Interviewer: The target is an Arf-GAP domain-containing protein from Amphimedon queenslandica, possibly just one domain of it: LSVGLEFLDVPGNDKCADCSSSNPKWASINLGILLCIDCSGLHRSLGVHISKVRSVTLDDWDVEHQKIMCSLGNSKVNKILEYDIPSHVRKPVPSSP

The starting design is a 63-residue minibinder: QNFPGVITALAAFLLSNPDPEKAAEELLKRVDELLKDVPDKELAKELKENFKNIIREIIKMSQ

Predicted complex (target, then binder):
């Protein structure tokens, strides 16, 4: 059970940061975002130096990681990306480097 | 919908720019704006370092 994790209440964290799927149960603790299981798998494939994935329900959460998640969150992080670059570049091609 | 949108957008911004280091500085300015509302300033510095490391790794992967 993931009862008591404050960062679940941070604005935007009710939907996956990447695809908007409801009720994300995974997180990237260095990006400070919540992710659904499918998007978390894509993050894991990039390596821990890009994205450090944790399960909201299955992993233990130390205070430092919880502070990161509370300070950022999906809404804040997505604002960095609000400045559009060519939208044609944002294609969902997970296997195409 | 399948690839990580946040990472894809960061990579697209960084790698579509002919000067990736200049693009990185622009992203970090946006990170600074985001983090100035964080009351714990030591934590904000750590968070900025996290973004610096991610940006560096994305640029490194393109080389």
């Amino acid at each position: 059970l993931s009862v008591g994790l404050e960062f679940l209440d941070v604005p935007g964290n009710d939907k996956c940061a990447d695809c908007s799927s409801s009720n994300p149960k995974w997180a990237s603790i260095n990006l400070g975002i919540l992710l659904c299981i499918d998007c978390s798998g894509l993050h894991r494939s990039l390596g821990v130096h890009i994205s450090k994935v944790r399960s909201v329900t299955l992993d233990d959460w130390d205070v430092e990681h919880q502070k990161i998640m509370c300070s950022l969150g999906n809404s804040k992080v997505n604002k960095i990306l609000e400045y559009d670059i060519p939208s044609h570049v944002r294609k969902p091609v997970p296997s195409s480097p | 919908q399948n690839f990580p949108g946040v990472i894809t957008a960061l990579a697209a911004f960084l790698l579509s720019n002919p000067d990736p280091e200049k693009a990185a500085e622009e992203l970090l300015k946006r990170v600074d704006e985001l983090l100035k509302d964080v009351p714990d300033k030591e934590l904000a510095k750590e968070l900025k370092e996290n973004f610096k490391n991610i940006i560096r790794e994305i640029i490194k992967m393109s080389q």

How does it sit?

Designer: Its first helix lays Val6, Ile7 and Leu10 against hydrophobic target residues and hydrogen-bonds through its backbone to target Asp18. The second helix meets the target around Ile80, and the third runs past target Ile68, Leu31 and Ile50. Every structure and binding effect here is computed, not measured.

Interviewer: Is the Leu47Phe variant predicted to bind worse than the start?

Designer: No, they're comparable, so it isn't kept. In helix 3, the ring retains leucine's contacts with target Ile68 and Leu72 and adds Asn30 and Leu31. Binder Val6, Ile7 and Asn50 each lose a contact, perhaps cancelling the gain.

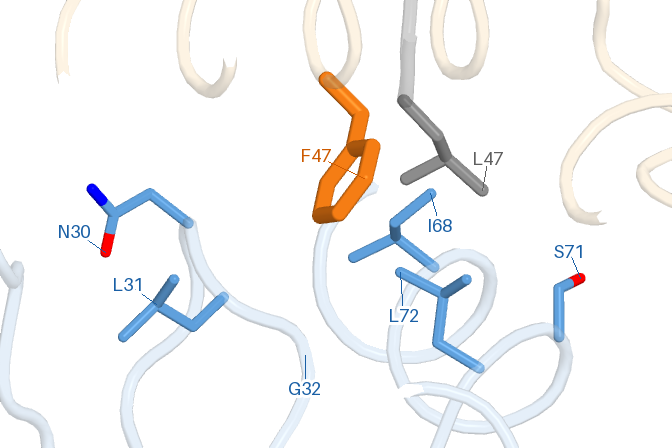
Leu47Phe, with the old side chain gray, the new one orange, and target residues including Leu31, Ile68 and Leu72 blue. Each close-up shows one of several predicted models, with close polar atoms joined by dashes; some don't hold up in repeat predictions, and the text doesn't count them.

Interviewer: Suppose Ile7Trp+Phe51Met is introduced. Is binding predicted to drop?

Designer: Yes, it's predicted to drop. Binder Ile7 ordinarily rests against target His43, Leu46 and Ile50, and binder Phe51 against target Leu72. The variant can't be placed reliably, so there are no new contacts to explain the loss.

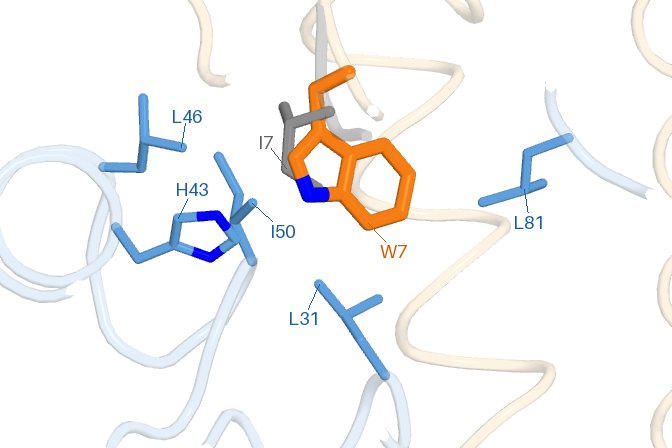
Ile7Trp, with target His43, Leu46 and Ile50.

Interviewer: Is Gly5Lys+Leu43Tyr a better binder?

Designer: No, it's modelled as poorer. Binder position 5 keeps its backbone hydrogen bond to target Asp18, while position 43, in helix 3, trades target Lys67 for Glu64 and Ile68. Binder Val6 and Ile7 lose contacts, and a new salt bridge from binder Asp37 to target Lys76 apparently can't compensate.

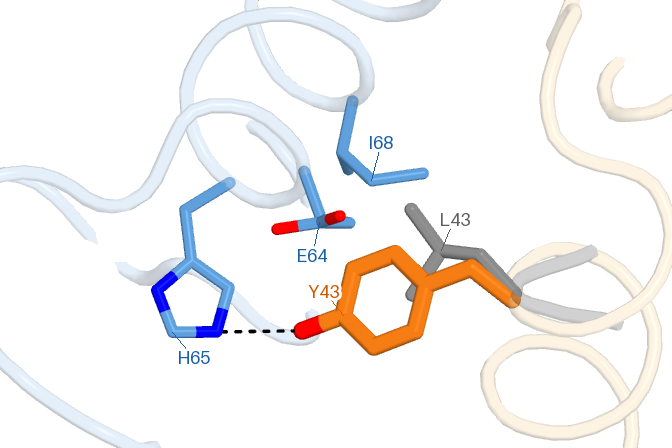
Leu43Tyr near target Glu64 and Ile68, with the old binder laid onto the new pose.

Interviewer: Should Phe3Tyr be considered a downgrade?

Designer: No, it's predicted to be a lateral move. This binder loop residue goes from grazing target Leu42 to leaning on Leu46, but binder Val6 and Ile7 again shed contacts. The start remains the working design.

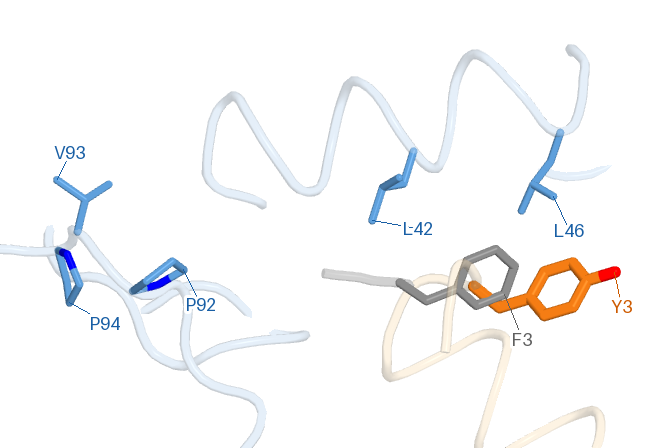
Phe3Tyr, with target Leu42 and Leu46.

Interviewer: Would Leu34Gln make the binder better?

Designer: Probably, yes, by the prediction, and it becomes the working design. In helix 2, leucine touches target Leu72, Lys76 and Ile80. Glutamine keeps Ile80, adds Lys79 and makes a backbone hydrogen bond with Lys76. A polar side chain may suit this lysine-lined edge, while binder Leu35 takes over covering target Leu72.

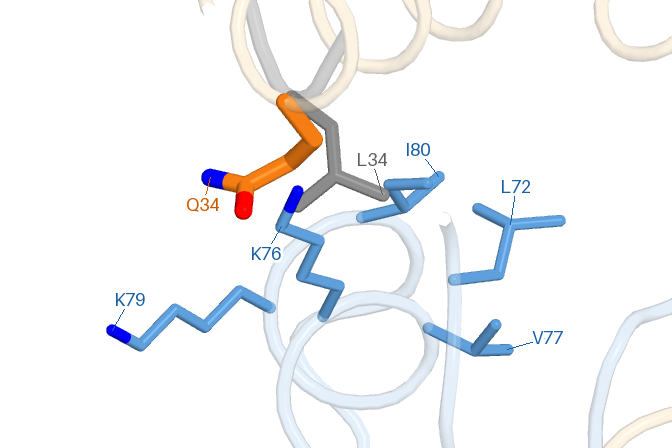
Leu34Gln, with target Lys76, Lys79 and Ile80.

Interviewer: Is Leu10Met+Leu47Ile worse at binding than that working design?

Designer: No, it's predicted to be better, and both mutations carry forward. Binder Met10 still meets target Leu81, binder Ile47 still meets target Ile68 and Leu72, and binder Ile7 gains target Leu31. The hydrophobic fit may be closer, though neither mutation can be credited alone.

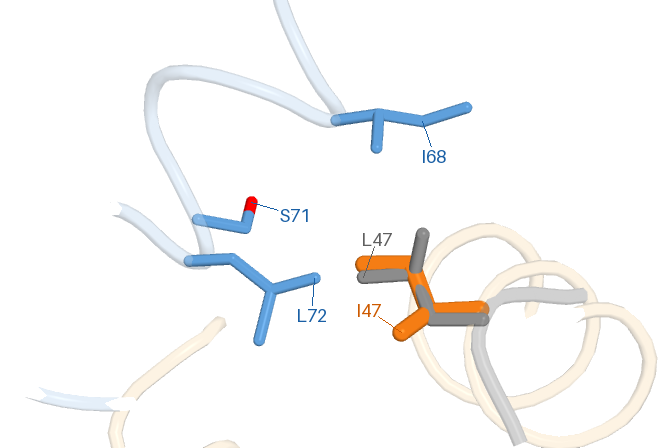
Leu47Ile, with target Ile68, Ser71 and Leu72.

Interviewer: With Ile7Phe+Phe51Leu, is binding expected to fall?

Designer: Yes, it's expected to fall sharply. Binder Phe7 keeps isoleucine's partners, target Leu31, Leu46 and Ile50. But the smaller Leu51 only brushes target Leu31, where phenylalanine sits snugly, and binder Val6 loses that residue too. The patch may be left underfilled.

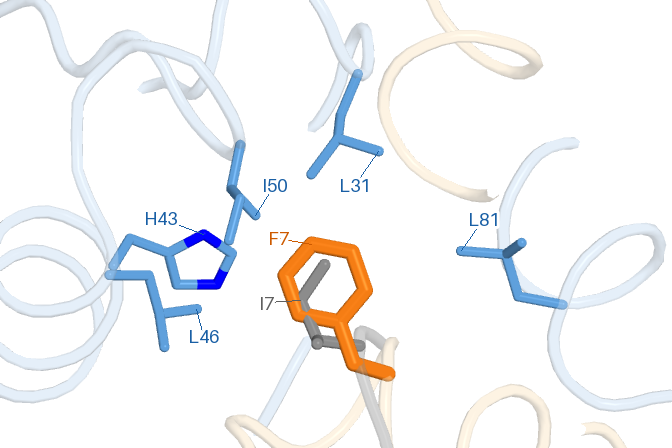
Ile7Phe, with target Leu31, Leu46 and Ile50.

Interviewer: Does the Ile54Thr version bind better?

Designer: No, they're computed to be on par, so Ile54 stays in helix 3. Threonine keeps target Leu31 and hydrogen-bonds to target Asn30 and the Ile50 backbone. Those bonds may only repay the cost of taking a hydroxyl out of water.

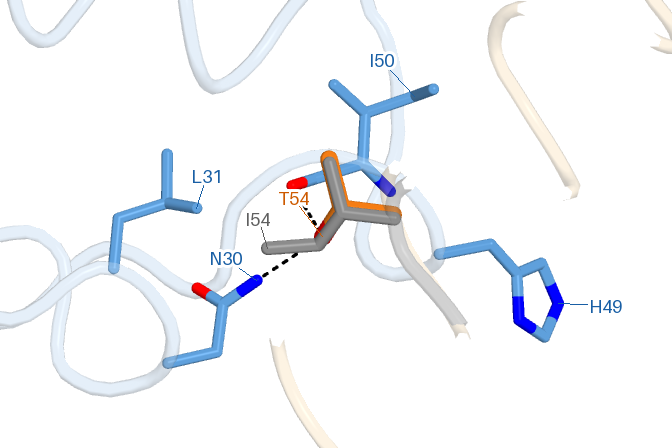
Ile54Thr, with target Asn30, Leu31 and Ile50.

Interviewer: Does Val6Tyr count as a downgrade?

Designer: Yes, a predicted downgrade. Valine nestles against target Ala17, Leu31, Ile33 and Leu81. Tyrosine reaches further, hydrogen-bonding to target Asn78 and the Asn74 backbone, but gives up Leu31, while binder Leu35 loses target Leu72. A compact fit seems to matter more than reach here.

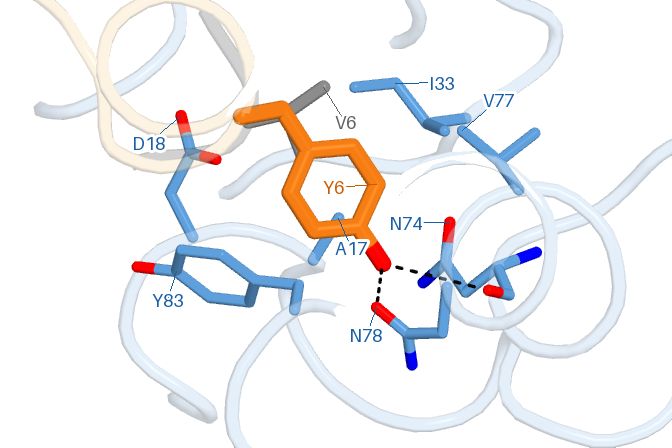
Val6Tyr, with target Ile33, Asn74 and Asn78.

Interviewer: Would Ile7Phe alone improve the binder?

Designer: Probably not; predicted binding looks unchanged, and isoleucine stays. The ring holds target Leu46 and Ile50 but not Leu31. That suggests the earlier sharp drop comes from Phe51Leu, alone or in combination with this mutation.

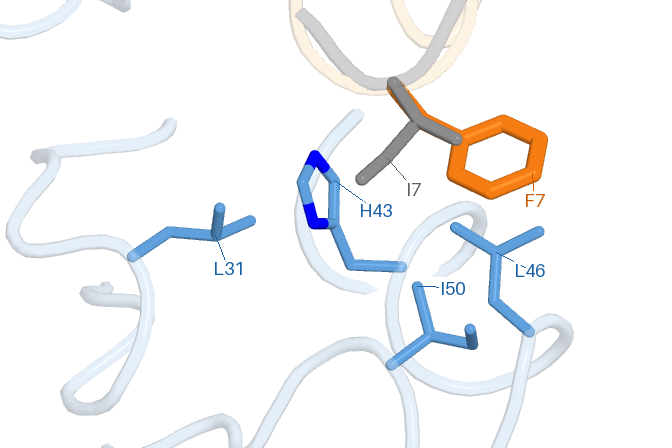
Ile7Phe, with target His43, Leu46 and Ile50.

Interviewer: Is Leu43Phe+Phe51Arg worse than the working design?

Designer: Yes, it's modelled as far worse. Binder position 43 swaps target Lys67 for Ile68, and binder Arg51 hydrogen-bonds to the backbone of target Asn30 and Leu31. The whole binder shifts, losing hydrophobic contacts from its Val6, Ile7 and Leu27. A charge in that oily patch is a plausible cause, though it isn't tested alone.

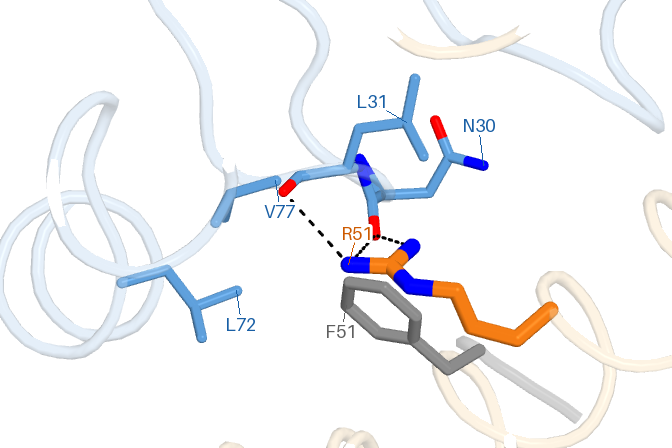
Phe51Arg, with target Asn30, Leu31 and Leu72.

Interviewer: Assume Gln34Lys+Asn53Thr goes in. Does predicted binding drop?

Designer: No, it's predicted to stay level, and neither is adopted. Binder Lys34 preserves the backbone hydrogen bond with target Lys76 and the contact with Ile80, so glutamine itself may not be essential. Binder position 53 only skims target His49 either way.

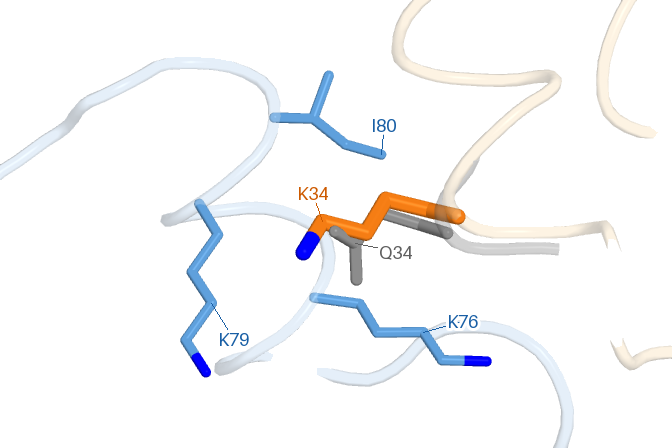
Gln34Lys, with target Lys76, Lys79 and Ile80.

Interviewer: Is the Val38Ser+Ile58Phe version the better binder?

Designer: No, it's predicted to be poorer. In the binder's loop, serine gives up valine's hold on target Ser71. In helix 3, Phe58 presses on target Ile50, which isoleucine hardly reaches, but binder Ile7 loses target Ile50 and Leu31. Either a looser loop or crowding by the ring could be responsible.

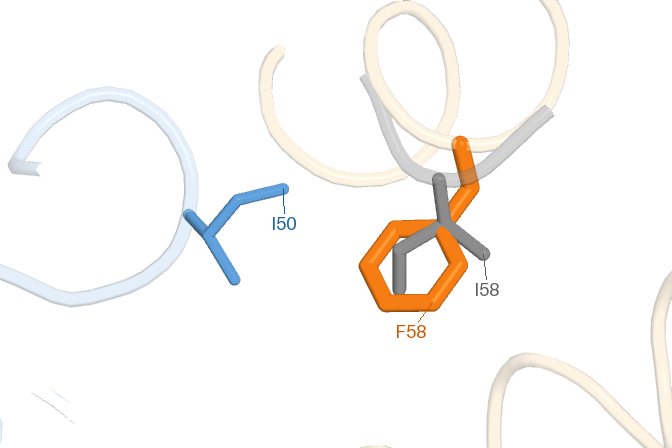
Ile58Phe, with target Ile50.

Interviewer: Should we regard Gly5Ala+Phe51Trp as a downgrade?

Designer: No, it's a predicted upgrade, and both join the working design. Where phenylalanine contacts just target Leu31, tryptophan spans Leu31, Leu72, Val77, Ile80 and Leu81, and hydrogen-bonds to the Leu31 backbone. Binder Ala5 restores the backbone bond to target Asp18 that glycine has by now lost, and may steady helix 1. The tryptophan's contacts are suggestive, but the two effects aren't separated.

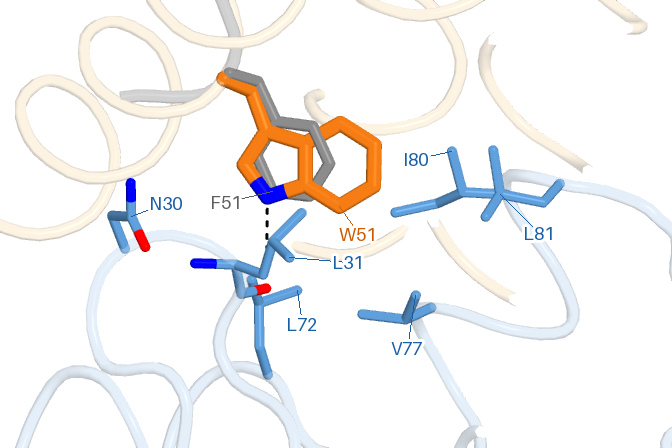
Phe51Trp, with target Leu31, Leu72, Val77, Ile80 and Leu81.

Interviewer: Would Phe3Leu+Met10Asn help?

Designer: Probably not; modelled binding looks unchanged, so neither is kept. Binder Leu3 just grazes target Leu46, where phenylalanine has no lasting contact. Binder Asn10 touches target Leu81 as methionine does, suggesting some tolerance for polarity there.

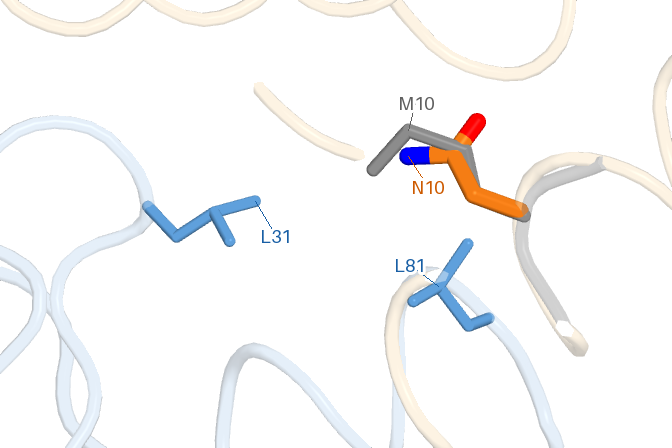
Met10Asn, with target Leu31 and Leu81.

Interviewer: Is the Ala5Lys variant worse at binding?

Designer: No, the predictions are comparable, and alanine stays. Lysine keeps the backbone bond to target Asp18 and adds contact with Tyr83, but forms no salt bridge. This hints that Leu43Tyr is the liability in Gly5Lys+Leu43Tyr, although the surrounding design differs.

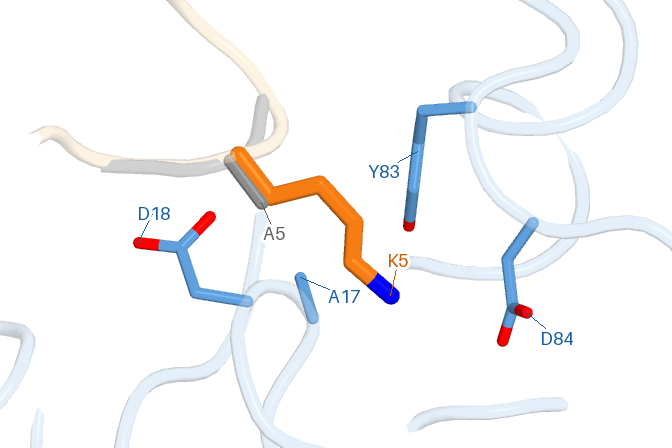
Ala5Lys, with target Asp18 and Tyr83.

Interviewer: Which design comes out best overall?

Designer: The one carrying Gly5Ala+Leu10Met+Leu34Gln+Leu47Ile+Phe51Trp: QNFPAVITAMAAFLLSNPDPEKAAEELLKRVDEQLKDVPDKELAKEIKENWKNIIREIIKMSQ

It is predicted to bind far better than the start, with a confidently modelled interface.

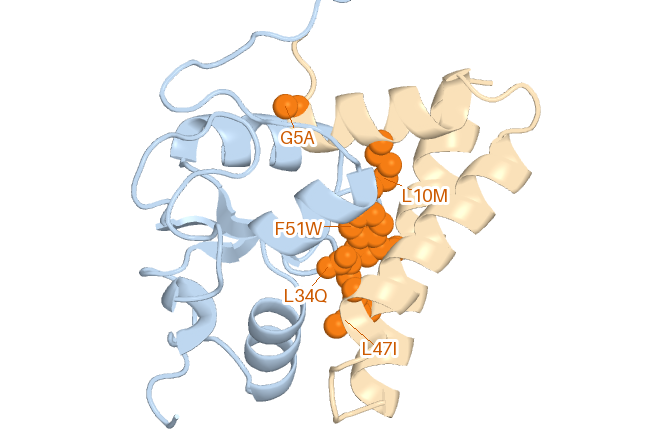
The final complex, with the target pale blue, the binder pale orange and side chains that differ from the start as orange spheres.

Interviewer: So what does this target want from a binder?

Designer: The predictions favor a large aromatic at binder position 51, with tryptophan filling the hydrophobic patch between target Leu31 and Leu81 and bonding to the backbone there. Around it they favor a compact valine at binder position 6 and hydrophobic side chains at 7 and 47, with helix 1's backbone held against target Asp18. At binder position 34, beside the target's lysines, they prefer a long polar side chain. Binder positions 3, 5, 10, 53 and 54 appear more forgiving.

They disfavor tyrosine at binder position 6. With less certainty, because these mutations come in pairs, they also argue against smaller or charged residues at 51, aromatics at 43, tryptophan at 7, and serine at 38 together with phenylalanine at 58. Extra hydrogen bonds seem to offer little when they come at the expense of hydrophobic packing around target Leu31.